Side-chain swaps in a nanobody against a Rap1a immunity protein domain

The target was the Rap1a immunity protein domain-containing protein of Loktanella sp. 3ANDIMAR09.

Target sequence: MRQIAFASALMTVPSHGATQELVTGNDILNACRTMSDSIAVEAGFCVGHIIGTWEGAKFGAASVLSAAMPEATASELESAVNNFLNVCLPLEFESGQMVDLFMVRLEERPASRHESARSLLVAMLSETYPCV

Starting nanobody, numbered sequentially along the chain rather than by an antibody scheme: EVQLVESGGGLVQTGGSLRLSCTASGSMSRFFSMGWYRQVPGTQYELVAGINSRGYTKYEDSVKGRFTISRDNAKNTLYLQMNSLKPEDTGMYYCAGYDTDLQEESWGQGTQVTVSS

The two are predicted to dock like this:
């Protein structure tokens, strides 16, 4: 069992500190700037974090919205999630494109890399592909 | 599915050079990472050189400074420039790429490189 000591004094740890599992822009950038001995393992660290972050953001929004829209179809809920996040991806948008766009954003904006990867990714997507 | 086809292998003397090419049947830009693997009979496949979509590379220690990987997405081709070849570089060389959308690897059939003493 690991303990977190900064503000909480020295040797106590919540068993599930949410901030300890926060993925930042730096974490994504570091995952995508290293190569392993396998192209699949390298892709898993980089691509998996980015796609997982996006899917998690959508799932989080969908969980809240589905409670507010109990009779919505899957299509209606998806549209509501897109509008809530203000991200309307083109029909032919591919996962590899999302990876490339996010990496460029992280490489070009070092000042914000310490922020949540989810916040940075959603902000980048909504700036690039707004619904309005 | 995008297929990969290697060429450029052959027999070369120690100290010589070869340039391996790997041509994709479709858009190579869908591969996040690509690489050249080699297998000496009786051994595991090892990544000789890798490159990702952002241009970051990795080389096996024994080939650093002698081999250069590059990719040209416009030509759908991955290259391996092999200089100062040694007998221990002998093996079957495979081009591979990781398809981001399908989350799976594509492998070529391999090209033989033989370096004579």
């Amino acid at each position: 069992m690991r303990q977190i000591a900064f503000a909480s004094a020295l040797m106590t740890v919540p068993s599930h500190g949410a901030t300890q599992e926060l993925v930042t822009g730096n974490d994504i950038l570091n995952a995508c700037r290293t190569m392993s001995d396998s192209i699949a393992v390298e892709a898993g660290f980089c691509v998996g974090h980015i796609i997982g972050t996006w899917e998690g953001a959508k799932f989080g929004a969908a969980s809240v919205l589905s409670a507010a829209m109990p009779e919505a179809t899957a299509s209606e809920l998806e549209s509501a999630v897109n509008n809530f996040l203000n991200v309307c991806l083109p029909l032919e948008f591919e996962s590899g494109q999302m990876v490339d766009l996010f990496m460029v954003r992280l490489e070009e904006r070092p000042a914000s890399r310490h922020e949540s990867a989810r916040s940075l990714l959603v902000a980048m997507l909504s700036e690039t592909y707004p619904c309005v | 599915e995008v297929q990969l086809v290697e060429s450029g292998g052959g027999l070369v003397q120690t100290g010589g050079s070869l340039r391996l090419s790997c041509t994709a049947s479709g858009s190579m830009s869908r591969f996040f990472s690509m690489g050249w693997y080699r297998q000496v009979p009786g051994t595991q496949y090892e990544l000789v050189a890798g490159i990702n979509s952002r241009g970051y590379t990795k080389y096996e220690d024994s080939v650093k400074g002698r081999f250069t990987i590059s990719r040209d997405n416009a030509k759908n081709t991955l290259y391996l420039q092999m200089n100062s070849l040694k007998p221990e570089d002998t093996g079957m060389y495979y081009c591979a790429g990781y398809d981001t959308d399908l989350q799976e690897e594509s492998w070529g059939q391999g090209t033989q490189v033989t370096v004579s003493s």

All structures and binding effects described here were computed, not measured, and experiments might show something different.

The first candidate swapped Gly50 to Arg in the nanobody's CDR2, where the glycine had only grazed target Met35. Binding was predicted to be essentially unchanged. The arginine lay against target Met35 and Ile39, hydrogen-bonded to the backbone of Ser36 and Ser38, and formed a salt bridge with Glu42. Binder Ser33 lost its hydrogen bond to target Ile39, however, so the new contacts may merely have replaced old ones. The swap was not kept.

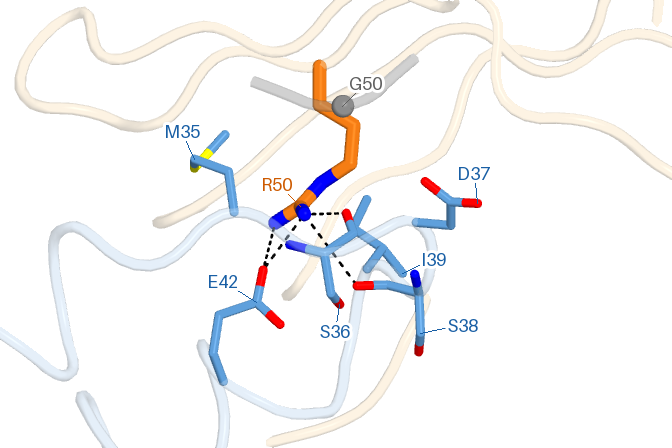
Gly50 to Arg beside target Met35 through Ile39 and Glu42, with the old residue in gray, the new in orange and the target's in blue. Each close-up shows one of several predicted models, with close polar atoms joined by dashes; a bond that most other predictions lack is treated as absent in the text.

Next came Phe32 to Gly in CDR1, at a ring that rested on target Glu42, Ala43, Cys46, Val47 and Val99. This was predicted to destabilize the complex, and the phenylalanine stayed. Glycine made no lasting contact with the target and probably left this largely nonpolar patch uncovered.

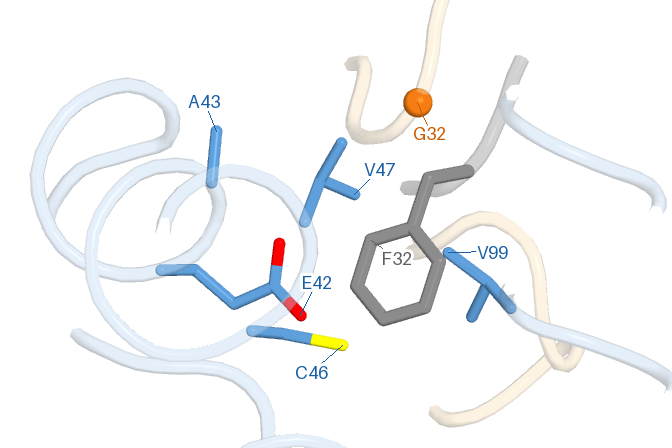
Phe32 to Gly, with target Glu42, Ala43, Cys46, Val47 and Val99.

Gly35 to Ser altered a CDR1 residue that brushed target Ile39. The swap was predicted to be harmless but no help, so the starting design remained the baseline. Serine touched Ile39 just as lightly, and binder Ser33 lost a hydrogen bond to the target backbone while Tyr37 gained one, apparently an even trade.

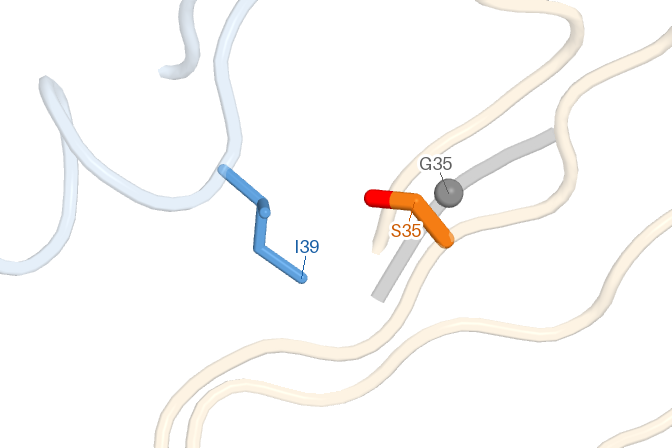
Gly35 to Ser next to target Ile39.

Met28 to Leu, also in CDR1, changed a residue with no persistent target contact. It was predicted to improve binding greatly, and this candidate became the baseline. Leucine did not engage the target either. Elsewhere, framework Leu47 gained packing against target Ser38 and Ile39, while binder Lys58 drew away from target Ser36 and Asp37. These shifts did not explain so large an effect, although leucine might have influenced the shape of CDR1.

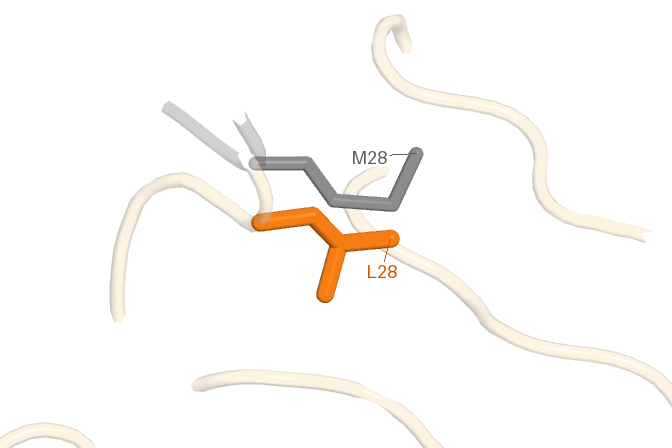
Met28 to Leu, with no target residue near enough to be drawn.

With Leu28 in place, the glycine that skimmed target Ile39 was changed again, this time Gly35 to Asn. The complex was predicted to be strongly destabilized, and the swap was dropped. Asparagine pressed against Ile39, which lost its backbone hydrogen bond with binder Ser33 and its packing with binder Tyr37. Since serine had been tolerated, the larger polar side chain probably crowded the isoleucine.

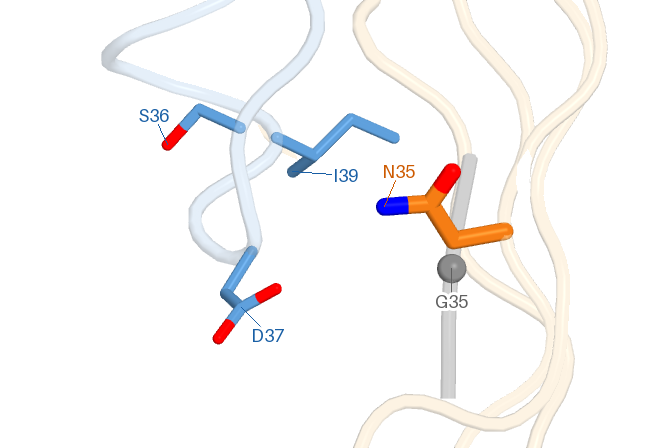
Gly35 to Asn, with target Ser36, Asp37 and Ile39.

In CDR2, Lys58 to Tyr replaced a side chain that now packed only against target Met35. The predicted effect was neutral, and the baseline stood. The ring spread across target Met35, Ser36 and Asp37, but binder Gln103 lost contact with target Val47. Wider coverage of this target loop seemed to be worth little in itself.

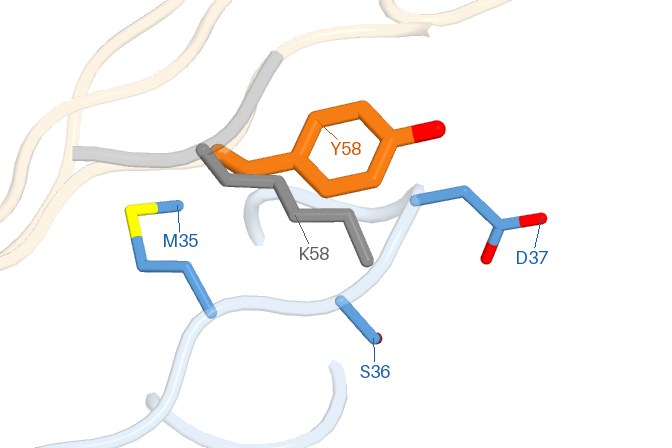
Lys58 to Tyr alongside target Met35, Ser36 and Asp37.

The following candidate carried Gln103 to Phe in CDR3, where the glutamine lay on target Val47. It was predicted to be very harmful and was set aside. Phenylalanine kept the Val47 contact and also reached target Ile51, so the contacts offered no clear explanation. The rigid ring may have been difficult for CDR3 to accommodate.

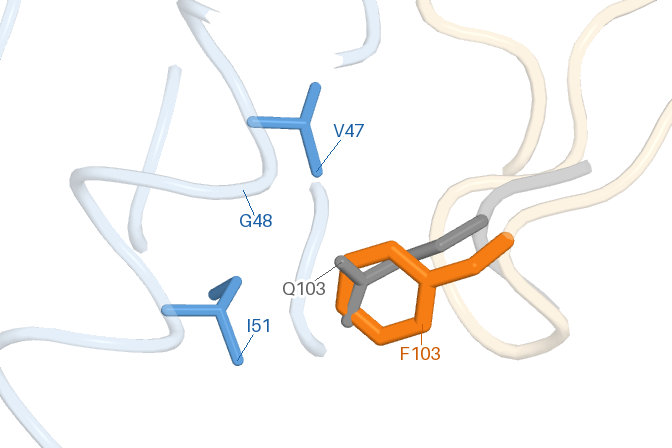
Gln103 to Phe, with target Val47, Gly48 and Ile51.

Phe32 to Tyr added a hydroxyl to the binder ring that, in this baseline, sat among target Cys32, Ala43, Cys46, Val47 and Val99. Binding was predicted to be severely impaired, and phenylalanine was retained. Tyrosine hydrogen-bonded to target Glu42 and still met Ala43, Cys46 and Val47, but no longer packed against Cys32 or Val99. Satisfying the hydroxyl probably pulled the ring from its nonpolar seat.

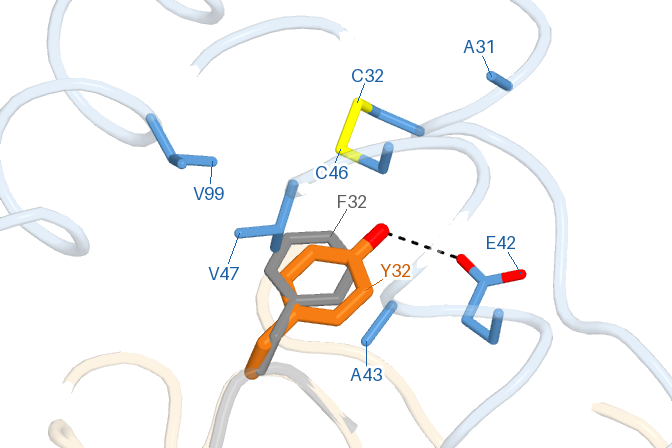
Phe32 to Tyr among target Cys32, Glu42, Ala43, Cys46, Val47 and Val99.

Glu105 to Val removed a charge from CDR3 at a residue lying against target Ile39 and Ala40. The swap was predicted to make little difference and was not adopted. The shorter valine only grazed those residues, suggesting that neither the charge nor close packing was essential there.

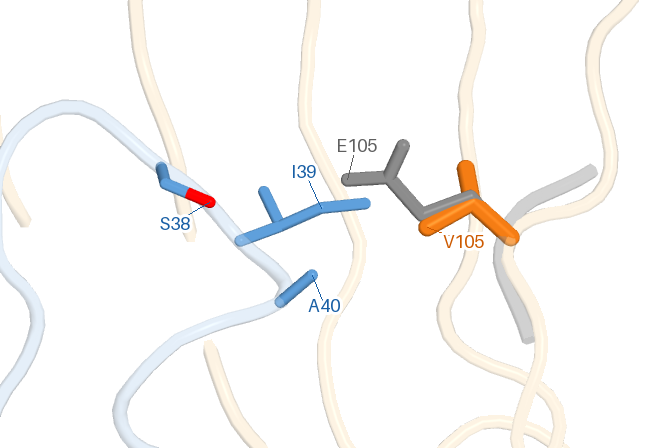
Glu105 to Val near target Ser38, Ile39 and Ala40.

Lys58 to His returned to the CDR2 lysine resting on target Met35. This swap was predicted to stabilize the complex, and it joined Leu28 in the baseline. Histidine packed against target Met35 and Ser36 and hydrogen-bonded to the backbone of both. Nearby, binder Arg54 gained contact with target Asp100 and Val104, and binder Tyr56 with target Met103. The compact ring, whose nitrogens can donate or accept hydrogen bonds, plausibly matched the loop backbone and helped settle CDR2 against the neighbouring helix.

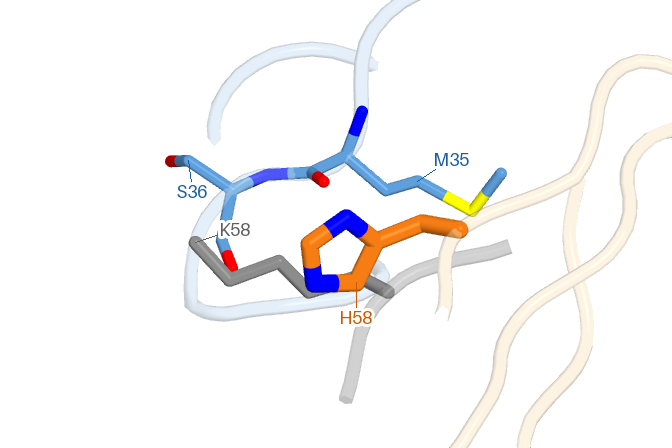
Lys58 to His, with target Met35 and Ser36.

At the base of CDR3, Ala96 to Asp changed another small residue in glancing contact with target Ile39. The prediction was a large loss of stability, so alanine stayed. Aspartate packed against the isoleucine, and binder Arg54 lost its contacts with target Asp100 and Val104. The likely cost was stripping water from a carboxylate beside a hydrocarbon side chain.

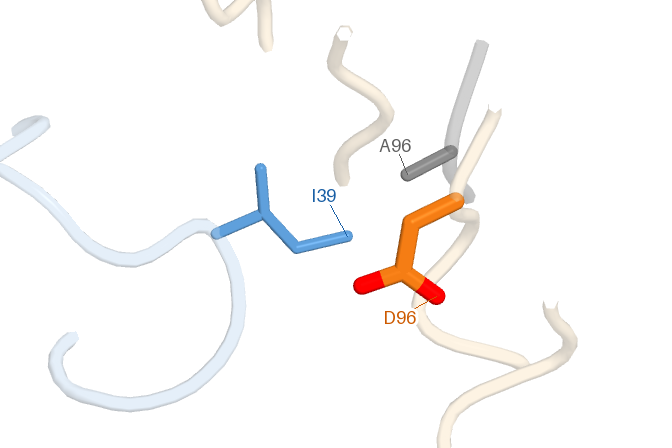
Ala96 to Asp next to target Ile39.

His58 to Phe exchanged the binder ring that was bonded to the backbone of target Met35 and Ser36. It was predicted to impair binding and was discarded. Phenylalanine covered target Met35, Ser36 and Asp37 but could not make those hydrogen bonds. Together with the neutral result for tyrosine against lysine, this suggested that histidine's advantage lay in well-placed polar atoms more than in aromatic packing.

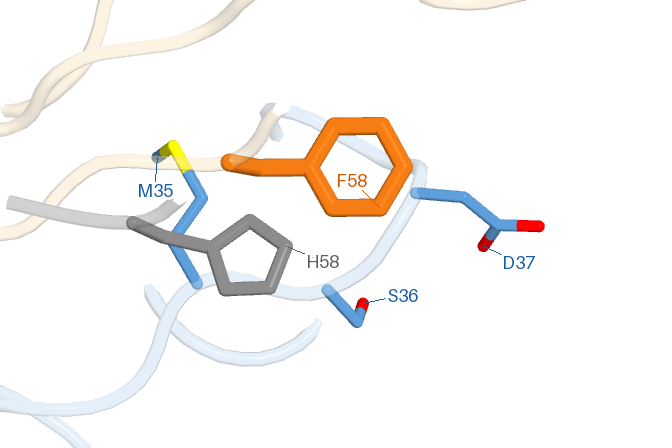
His58 to Phe alongside target Met35, Ser36 and Asp37.

Glu105 to Ile revisited the CDR3 glutamate, which now packed only on target Ala40. The swap was predicted to be harmful, leaving the baseline as it was. Isoleucine reached both Ile39 and Ala40, but target Asp100 lost its hydrogen bond with binder Ser53 and its packing with binder Arg54. Valine had been harmless on the earlier baseline, so extra bulk shifting the nanobody seemed a likelier cause than loss of charge.

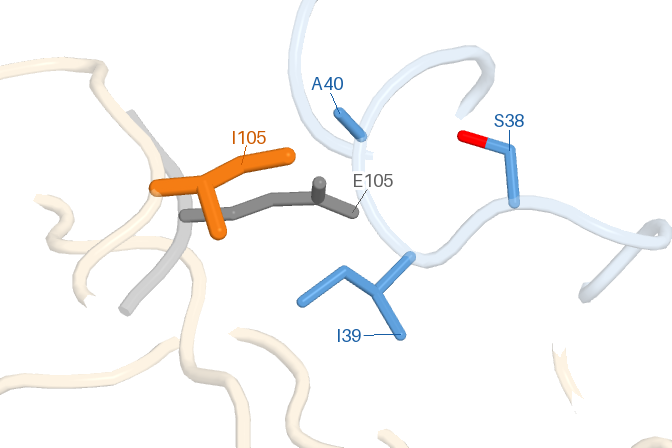
Glu105 to Ile near target Ser38, Ile39 and Ala40.

Arg54 to Met replaced a CDR2 side chain that lay along target Asp100, Met103 and Val104 and formed a salt bridge with Glu107. A less stable complex was predicted, and arginine was kept. Methionine held on to Met103 alone, and binder Ser53 lost its bond to target Asp100. This acidic stretch of helix probably suited a long, positively charged partner.

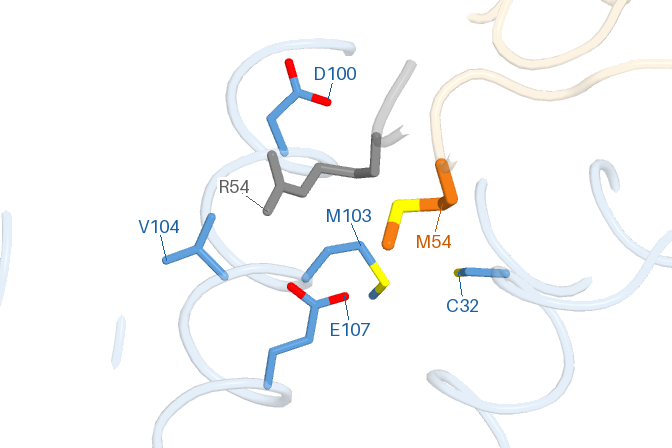
Arg54 to Met, with target Cys32, Asp100, Met103, Val104 and Glu107.

In CDR3, Asp101 to Leu changed a residue that lightly touched target Ser95. Binding was predicted to suffer, and the swap was not carried forward. Leucine found no stable contact with the target. The contacts said little about why, though a nonpolar side chain may have been left in solvent where aspartate had been well hydrated.

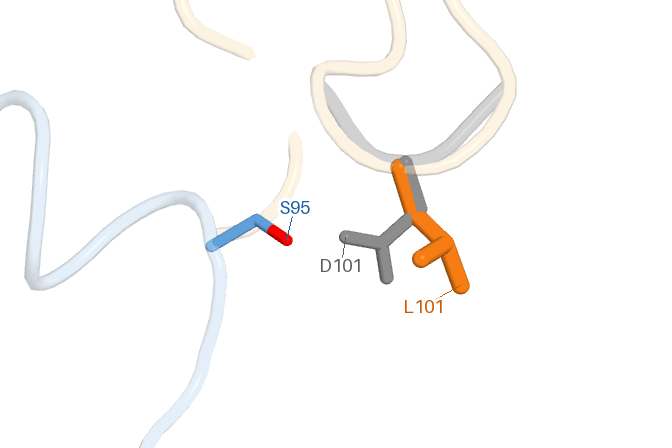
Asp101 to Leu near target Ser95.

Tyr98 to Phe removed the hydroxyl from a CDR3 ring lying on target Ala40, Ala43, Gly44 and Val47. It was predicted to be harmless, with no gain, and the baseline was unchanged. Phenylalanine touched the same residues, implying that the ring did the work on this helix face.

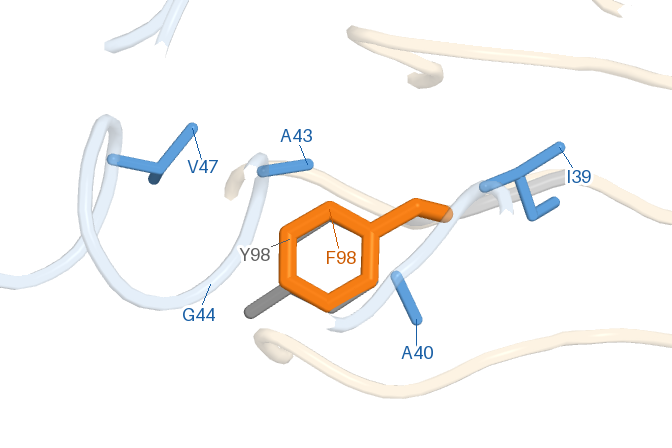
Tyr98 to Phe, with the old binder laid onto the new pose beside target Ile39, Ala40, Ala43, Gly44 and Val47.

The best design overall combined Met28 to Leu with Lys58 to His. It was predicted to bind far better than the starting nanobody, and its interface was modelled with confidence.

Final sequence: EVQLVESGGGLVQTGGSLRLSCTASGSLSRFFSMGWYRQVPGTQYELVAGINSRGYTHYEDSVKGRFTISRDNAKNTLYLQMNSLKPEDTGMYYCAGYDTDLQEESWGQGTQVTVSS

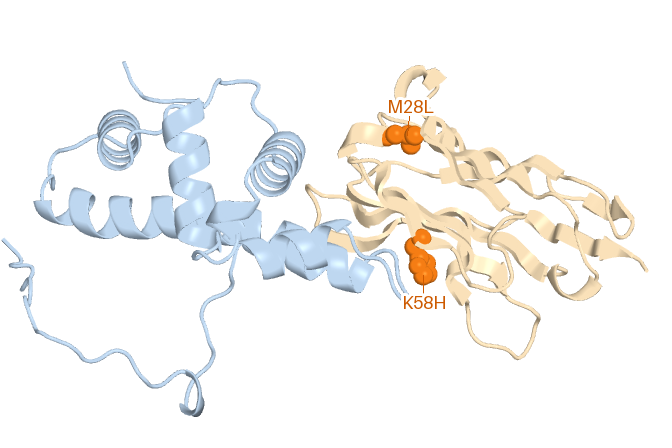
The whole final complex, with the target in pale blue, the nanobody in pale orange, and its Leu28 and His58 side chains as orange spheres.

Taken together, the predictions favored a binder that covered the target's nonpolar helical surface around Ala43 and Val47 with rings: phenylalanine at binder position 32, and tyrosine or phenylalanine at 98. Along the target loop from Met35 to Ile39, they favored hydrogen bonds to the backbone from His58, accompanied by those of binder Ser33 and Tyr37, which were never varied. The helix bearing target Asp100 and Glu107 was better served by arginine than methionine at binder position 54, flanked by polar contacts from Ser53 and Tyr56. Leucine was strongly preferred to methionine at binder position 28, despite making no direct contact.

The predictions also favored keeping binder positions 35 and 96 small beside target Ile39, avoiding asparagine at the first and aspartate at the second. They argued against removing or hydroxylating the Phe32 ring, and against nonpolar replacements in the form of Phe58, Leu101, Phe103 or Ile105. A side chain that touched more of this target did not reliably improve predicted binding.